Biochemist: The target is a MoaD/ThiS family protein from the TACK group, and the site spans a face of its strands and the neighbouring loops. The binder is a helical minibinder of 90 residues.

Target sequence: MKLTILFFSLFREYLGVDKIELDFNNPVSLREVLDFIDSRFNGKLSKLILNRDGSLRSDVHIVVNMNRINPMDSSKIILSDGDVIAILPAPAGG

Starting binder: MSHEEAAKLLKKIIESASPKDREKLLKLLRKIARKAEKPPKSAKEGKKEKKKYVKELKKYAGKVSDAELAILVMYIMGWYLMGDLEKYLQ

Predicted starting complex, target first:
């Protein structure tokens, strides 16, 4: 199962990458993918996208294919082969 | 595809279109971008719409793979959300 993650704006600059391509042998949730990436970047991603309680920040947009997700649903969203995830800051003043 | 690679691909697609088709293509690109304002209700619907727009873009970029076009759709939406889209359409 192949996934593509795209980073925009300050997230690209802070992480030093435009995109990540991942390949999993099993189904994974959006939250599991975010945690995997965060581990790979030594906690840098969670500092950008999570509140202290571990919930997704409201000033971060995550788009899975053409669907902007509800932050509360990240553990419920199961990804499939060819999914593209965009992670970007909220443009309207946060 | 990096942001730079995606921008080059988009420019190539636009430049390869006839003047008549270029106007239609630019309308399509802005339509894709504006989906960011009213996203689909579900992930299944979003994946279906992504496939729809890949097919529409294929009419202007038949040699570009479906995977590359899918990523380009996502870049167009992201650039729109960041207020940057028009710089990529020049």
């Amino acid at each position: 199962m192949k996934l593509t993650i795209l980073f925009f704006s300050l997230f690209r600059e802070y992480l030093g990458v435009d995109k990540i391509e991942l390949d999993f042998n099993n189904p994974v949730s959006l939250r599991e993918v975010l945690d995997f990436i965060d581990s790979r970047f030594n906690g840098k991603l969670s500092k950008l996208i999570l509140n202290r309680d571990g919930s997704l920040r409201s000033d971060v947009h995550i788009v899975v294919n053409m669907n902007r997700i509800n932050p509360m649903d990240s553990s419920k969203i199961i990804l499939s082969d060819g999914d593209v995830i965009a992670i970007l800051p909220a443009p309207a003043g946060g | 595809m990096s942001h730079e690679e995606a921008a080059k691909l988009l420019k190539k697609i636009i430049e390869s279109a006839s003047p008549k088709d270029r106007e239609k293509l630019l309308k399509l690109l802005r339509k894709i971008a504006r989906k960011a304002e009213k996203p689909p209700k579900s992930a299944k619907e979003g994946k279906k719409e992504k496939k729809k727009y890949v097919k529409e873009l294929k009419k202007y970029a038949g040699k570009v793979s479906d995977a590359e076009l899918a990523i380009l759709v996502m870049y167009i939406m992201g650039w729109y959300l960041m207020g940057d889209l028009e710089k990529y359409l020049q």

How do they meet?

Structural biologist: The structures and outcomes here all come from computation, with nothing measured. Binder helix 4 covers target L6, F8, V63, V84 and L88, while several binder side chains surround target M66. Binder K47 and K50 reach the target's S80 to D83 loop, and binder H3 lies by target R12 and D18.

Biochemist: In the first trial, are G46A, K47E and G78M likely to harm binding?

Structural biologist: Yes, they are predicted to be very harmful. No reliable bound arrangement emerges, so only the old contacts offer clues. K47 had a salt bridge to target D83, which glutamate could repel. Both glycines lay close to the target, where larger residues may not fit.

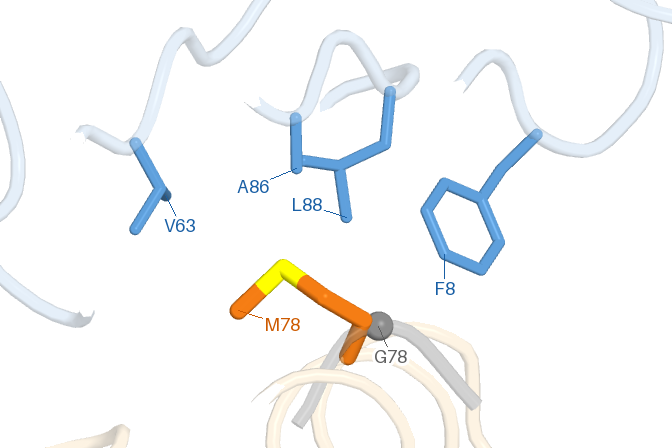
G78M is shown with target F8, V63, A86 and L88, with the old residue gray, the new one orange and the target's residues blue. Only one of the repeated predictions is pictured each time, with dashes for its possible hydrogen bonds; some don't hold up in repeat predictions, and the text doesn't count them.

Biochemist: Do H3I, K47E and V73I tend to improve or spoil binding?

Structural biologist: They are predicted to spoil it badly. E47 gives up hydrogen bonds to target S80 and D81 and faces the like charge of D83. I3 loses the bond to target F7 and packing on F8, while I73 still meets target M66. Lost polar contacts are a plausible cause.

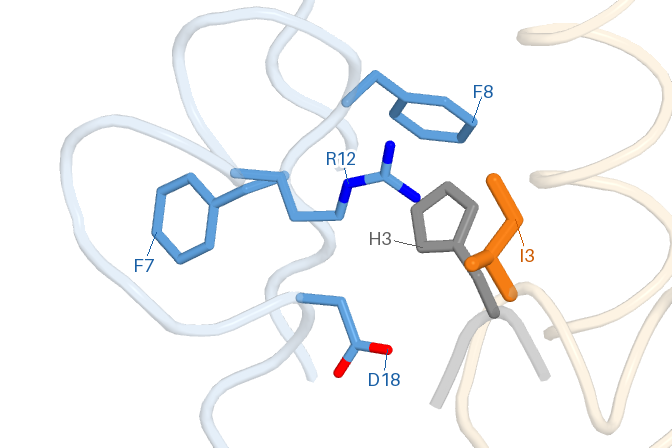
H3I is shown with target F7, F8, R12 and D18.

Biochemist: How would you characterise the impact of H3E, K47H and K50W on the bound state?

Structural biologist: The modelled bound state is greatly destabilised. E3 gains a salt bridge to target R12, but H47 only grazes target D83, and W50 offers packing without lysine's hydrogen bonds to target N65 and G82. This patch seems to suit long, positive hydrogen bond donors.

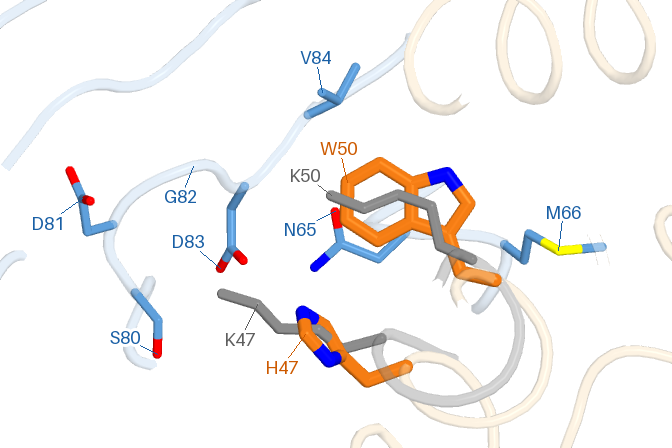
K50W and K47H are shown with target N65, M66 and S80 to V84.

Biochemist: Are E4R, Y53M and M74I likely to be harmful?

Structural biologist: No, they are predicted to be beneficial, and this becomes the parent sequence for subsequent comparisons. In helix 4, I74 trades target V63 for L6 and M66, keeping N65 and V84. M53 still meets target M66, and R4 hardly reaches target D18. The backbones of binder P40 and A43 gain bonds to target N67. A better hydrophobic fit may contribute, but no substitution is isolated.

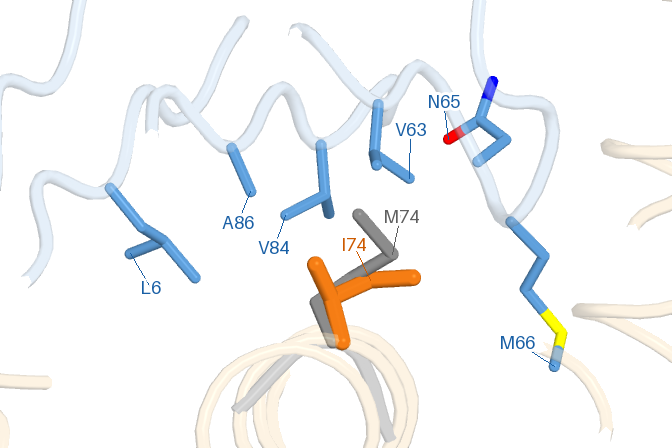
M74I is shown with target L6, V63, N65, M66, V84 and A86.

Biochemist: Would P40K, E49D and V73H improve or spoil binding?

Structural biologist: They seem to do neither in the prediction, so the parent sequence stays. All three positions keep contact with target M66, and H73 adds a hydrogen bond to its backbone. Binder helix 1 loses contacts with target D18, perhaps offsetting the gains.

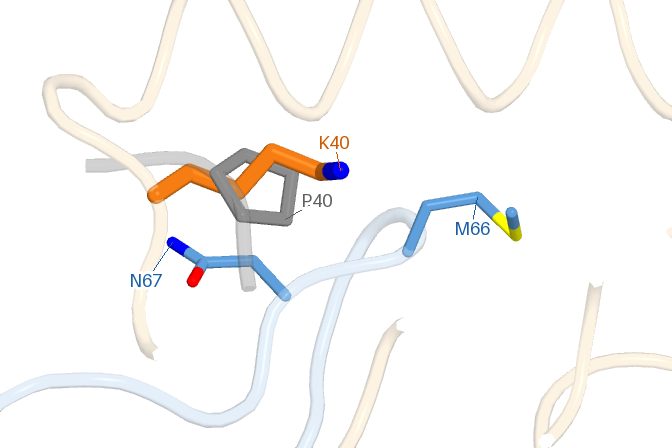
P40K is shown with target M66 and N67, with the old binder laid onto the new pose.

Biochemist: What do P39N, K41F and Y75W do to the bound state?

Structural biologist: Its predicted stability is about the same. N39, in the loop after helix 2, adds a bond to the backbone of target R68, and W75 reaches target D18 while still covering L6 and F8. F41 remains peripheral. Against that, binder H3 lets go of target F7 and F8.

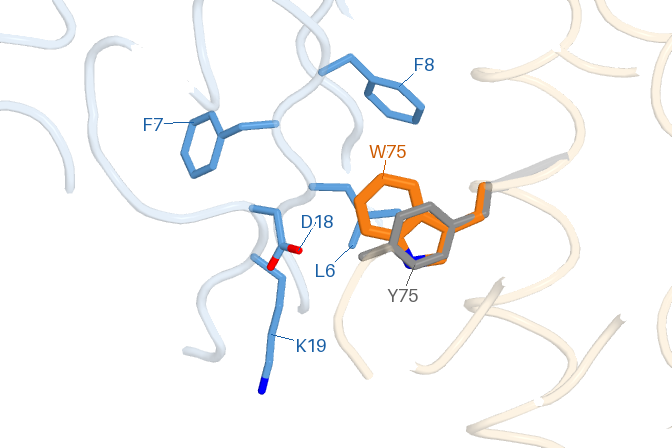
Y75W is shown with target L6, F7, F8, D18 and K19.

Biochemist: Is pairing A43E with I71L likely to hurt?

Structural biologist: Yes, weaker binding is expected. Position 43 exchanges its backbone bond to target N67 for packing on target I77. L71 keeps target T4 but trades L6 for V84, so the branching of this side chain may matter against the strands.

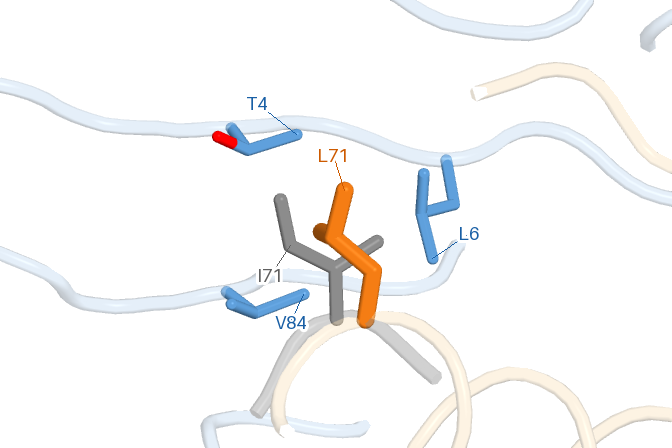
I71L is shown with target T4, L6 and V84.

Biochemist: Do G46V and L81V tend to help or spoil binding?

Structural biologist: They spoil predicted binding severely. V81 keeps target L88 and adds H61 and R68. However, V46 now rests against target N67, and binder P40 and A43 lose their backbone bonds to that residue. I infer that bulk at this point in helix 3 disturbs the close approach to the target loop.

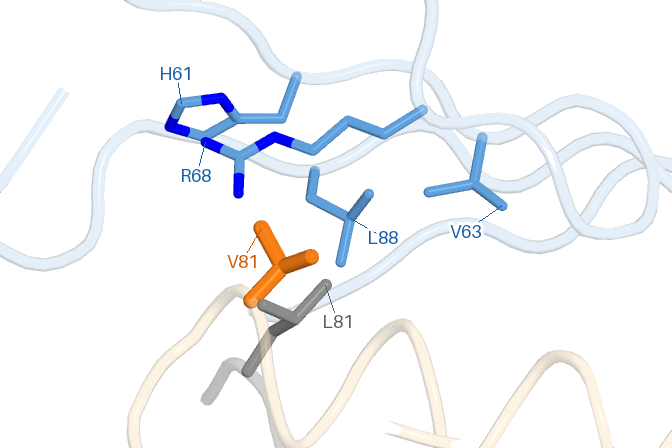
L81V is shown with target H61, V63, R68 and L88.

Biochemist: How do K41W, E49I and K50S affect the bound state?

Structural biologist: It is predicted to be destabilised. W41 and I49 make much the same contacts as their predecessors. S50 still touches target M66 but loses the hydrogen bonds to N65 and G82, probably because serine is too short.

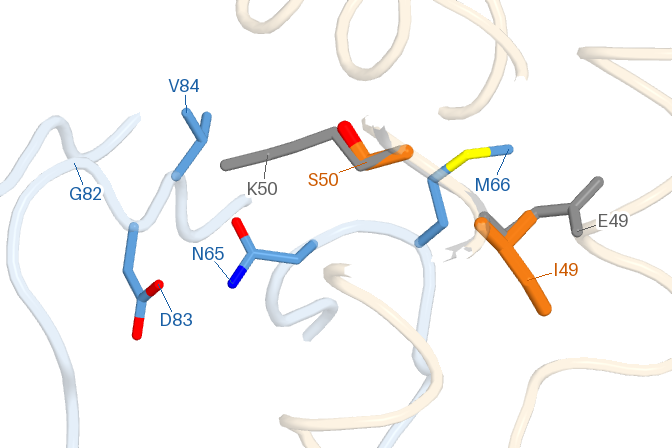
K50S and E49I are shown with target N65, M66, G82, D83 and V84.

Biochemist: Are G46A and I71K likely to be harmful?

Structural biologist: Yes, the predicted harm is large. K71 gains a salt bridge to target E21 but leaves the hydrophobic L6. With alanine at 46, as with valine, binder P40 and A43 lose their bonds to target N67. Either substitution could be responsible.

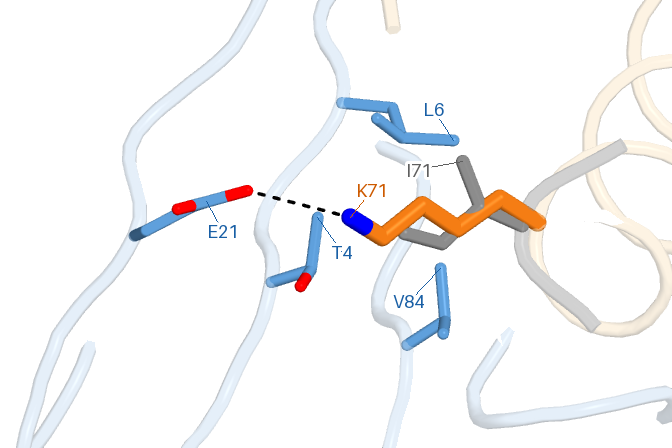
I71K is shown with target T4, L6, E21 and V84.

Biochemist: Would P40N, A43L and M77L improve or spoil binding?

Structural biologist: Neither, by the prediction. Positions 40 and 43 lose their backbone bonds to target N67, but L43 finds hydrophobic contact with target V64 and I77, which may compensate. Binder L77 sits against target M66 as methionine did.

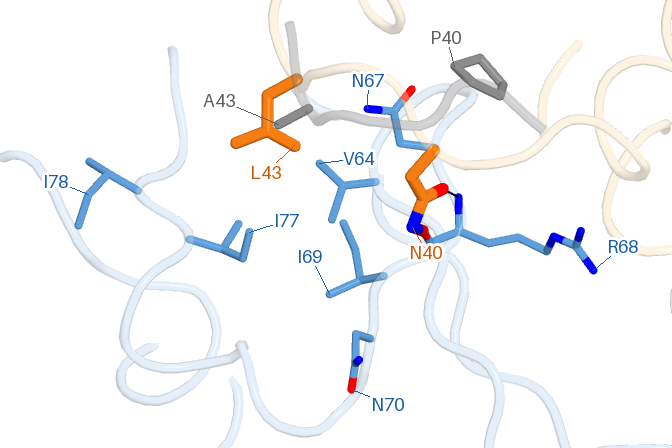
P40N and A43L are shown with target residues including V64, N67, R68 and I77.

Biochemist: How would you characterise the bound state with M1R and P40G?

Structural biologist: It is greatly stabilised in the model, and this becomes the parent sequence. G40 gives up proline's packing on target M66, keeps the bond to N67 and adds a backbone-to-backbone bond with R68. Glycine's flexibility and free amide hydrogen may allow this. Where M1 only brushed the target, the R1 backbone bonds to target D18, as does that of binder S2. The credit cannot be divided between the two substitutions.

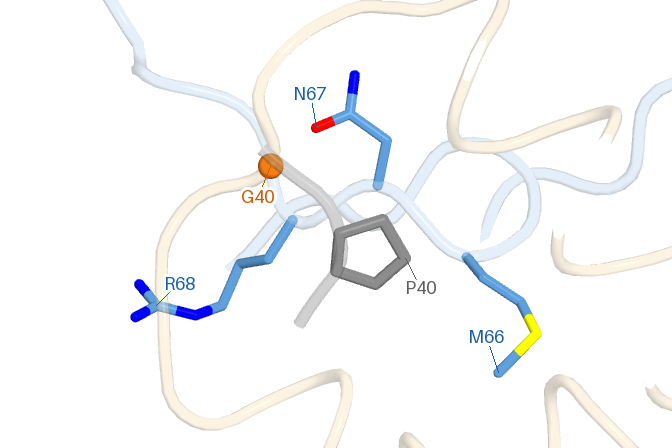
P40G is shown with target M66, N67 and R68.

Biochemist: Are H3V, Y75I and M77Y likely to damage binding?

Structural biologist: Yes, severe damage is predicted. V3 loses histidine's contact with target R12 and its side-chain bond to D18. I75 keeps target F8 but no longer covers L6. Y77 adds a bond to the backbone of target M66, yet binder A36 and E37 lose theirs to target R68, perhaps displaced by the ring.

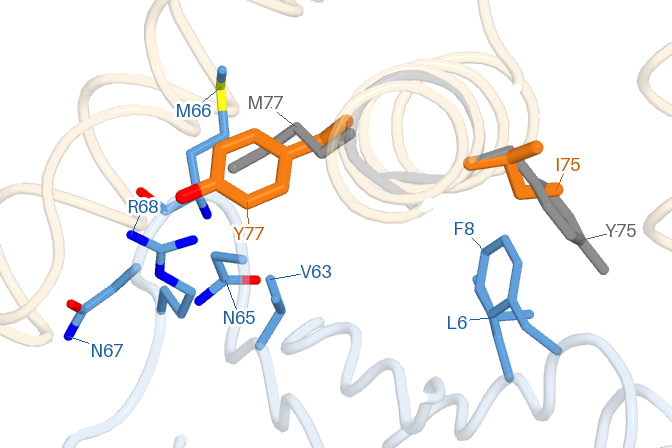
M77Y and Y75I are shown with target L6, F8, V63 and N65 to R68.

Biochemist: Do H3I, K47E and Y80F tend to improve or spoil binding?

Structural biologist: They tend to spoil it in the model. Binder position 80 makes no lasting contact either way. The likelier causes are I3, which cannot hydrogen bond to target D18 through its side chain, and E47, which again turns a salt bridge with target D83 into a meeting of like charges.

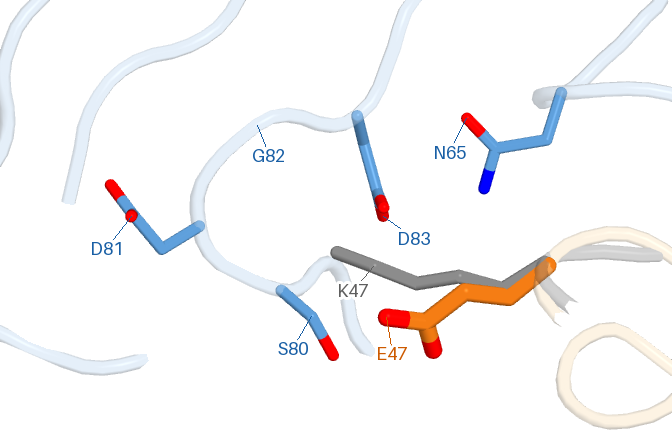
K47E is shown with target N65, S80, D81, G82 and D83.

Biochemist: What is the impact of S2G, I32V and M82F on the bound state?

Structural biologist: Strong destabilisation is predicted. F82 adds target F8 to methionine's contacts, but G2 loses packing on target K19, and the shorter V32 scarcely reaches target M66. Those losses may matter, though the contacts do not readily explain so large a drop.

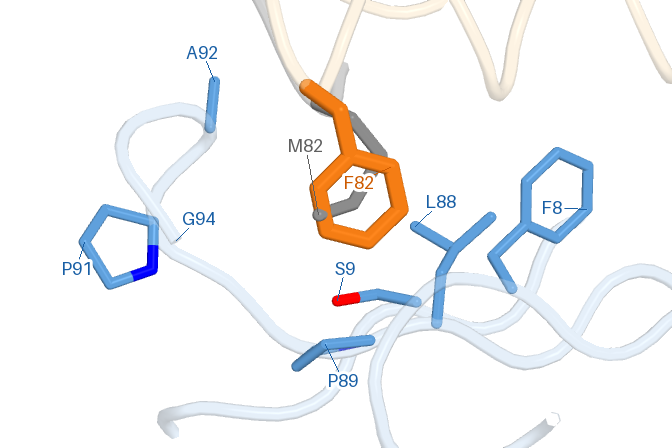
M82F is shown with target residues including F8, S9, L88 and P89.

Biochemist: Are K35Y and E37R likely to be harmful?

Structural biologist: No, they are predicted to be neutral. In helix 2, Y35 lies against target M66 as lysine did. Position 37 bonds to target R68 through its backbone, which may be why the charge reversal is tolerated.

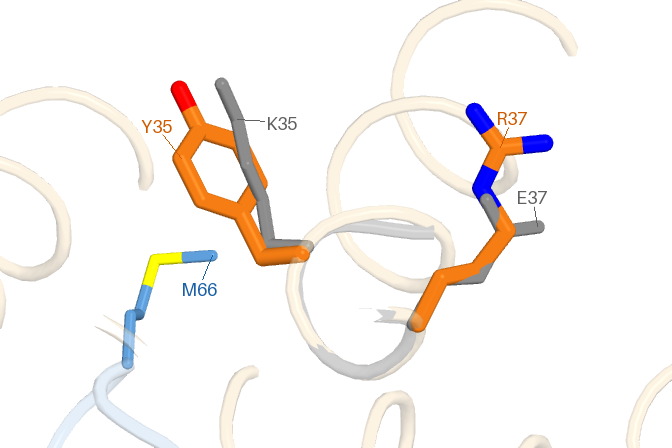
E37R and K35Y are shown with target M66.

Biochemist: Would R1K and A36F improve or spoil binding?

Structural biologist: They are expected to spoil it. K1 loses the backbone bond to target D18. F36 gains packing on target H61, V63 and R68, but binder positions 36 and 37 lose their bonds to target R68, and binder G40 its bond to target N67. The ring may hold the backbones apart.

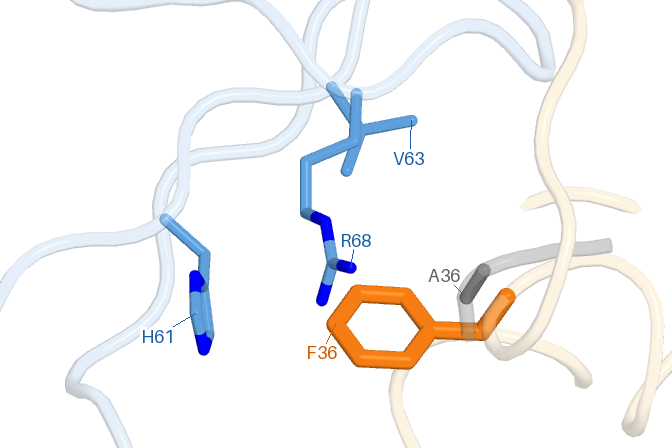
A36F is shown with target H61, V63 and R68.

Biochemist: How does the bound state respond to H3E and A36Y?

Structural biologist: It is destabilised in the prediction. E3 forms a salt bridge with target R12 but sits near the negative D18. Y36 bonds to target H61, while the backbone bonds from binder positions 36, 37 and 40 to target N67 and R68 disappear. As with phenylalanine, bulk seems to cost more than it gains.

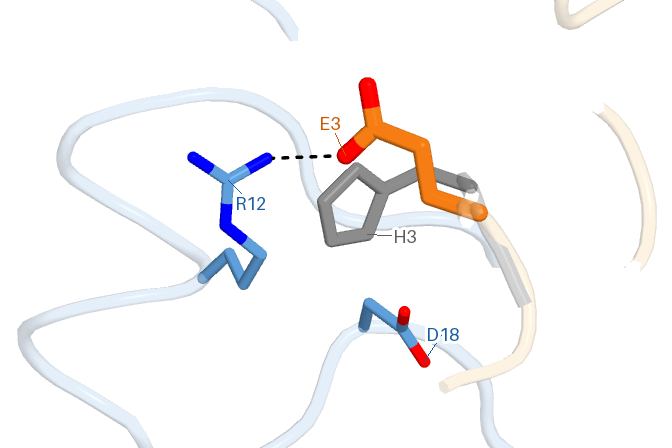
H3E is shown with target R12 and D18.

Biochemist: Are H3I, K50R and W79F likely to harm binding?

Structural biologist: Yes, they are predicted to be harmful. R50 keeps the bonds to target N65 and G82, and F79 still meets target F8. However, I3 loses the side-chain bond to target D18, and binder G40 and G46 lose backbone bonds to target N67 and M66 respectively, which may explain the decline.

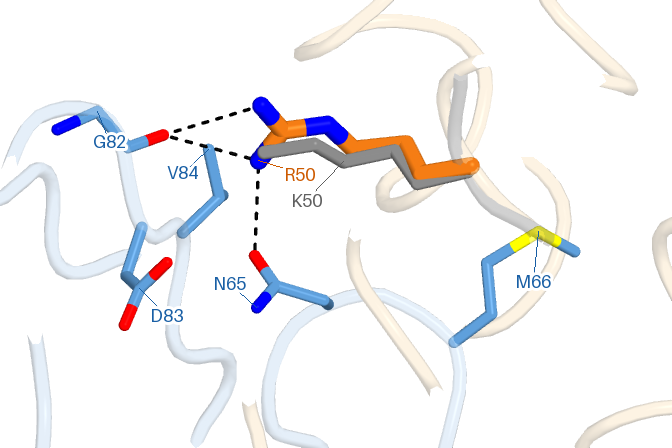
K50R is shown with target N65, M66, G82, D83 and V84.

Biochemist: Which design comes out best overall?

Structural biologist: The one carrying E4R, Y53M and M74I together with M1R and P40G. It is predicted to bind far better than the start, with a confidently modelled interface.

Final binder: RSHREAAKLLKKIIESASPKDREKLLKLLRKIARKAEKPGKSAKEGKKEKKKMVKELKKYAGKVSDAELAILVIYIMGWYLMGDLEKYLQ

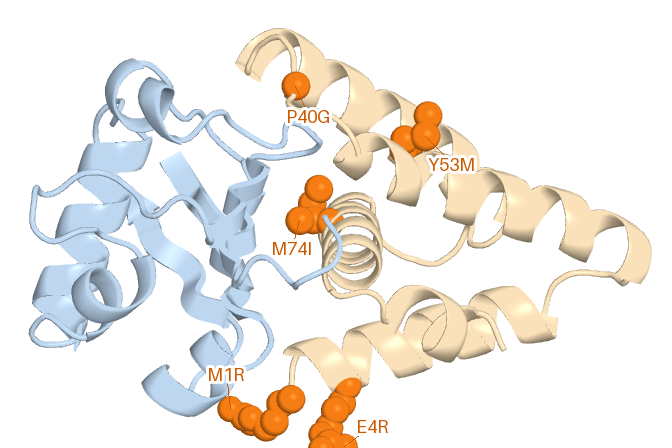
The final complex is shown with the target pale blue, the binder pale orange and the side chains that differ from the start as orange spheres.

Biochemist: So what does this target want from a binder?

Structural biologist: The predictions favor a hydrophobic helix 4, with binder I71, I74, Y75, M77, W79, L81 and M82 over the target's strands, and binder I32, M53 and V73 around target M66. They favor lysines at binder 47 and 50 for target N65 and the S80 to D83 loop, and histidine at binder 3, beside backbone bonds to target D18. Small residues at binder 36, 40 and 46 appear to let the backbone bond to target M66, N67 and R68.

Since the substitutions come in groups, each preference is an inference. Still, the predictions favor avoiding an acid at binder 47, aromatic rings at 36, anything larger than glycine at 46, and replacements for H3, K50 or I71. Extra side-chain contacts often fail to make up for the hydrogen bonds lost alongside them.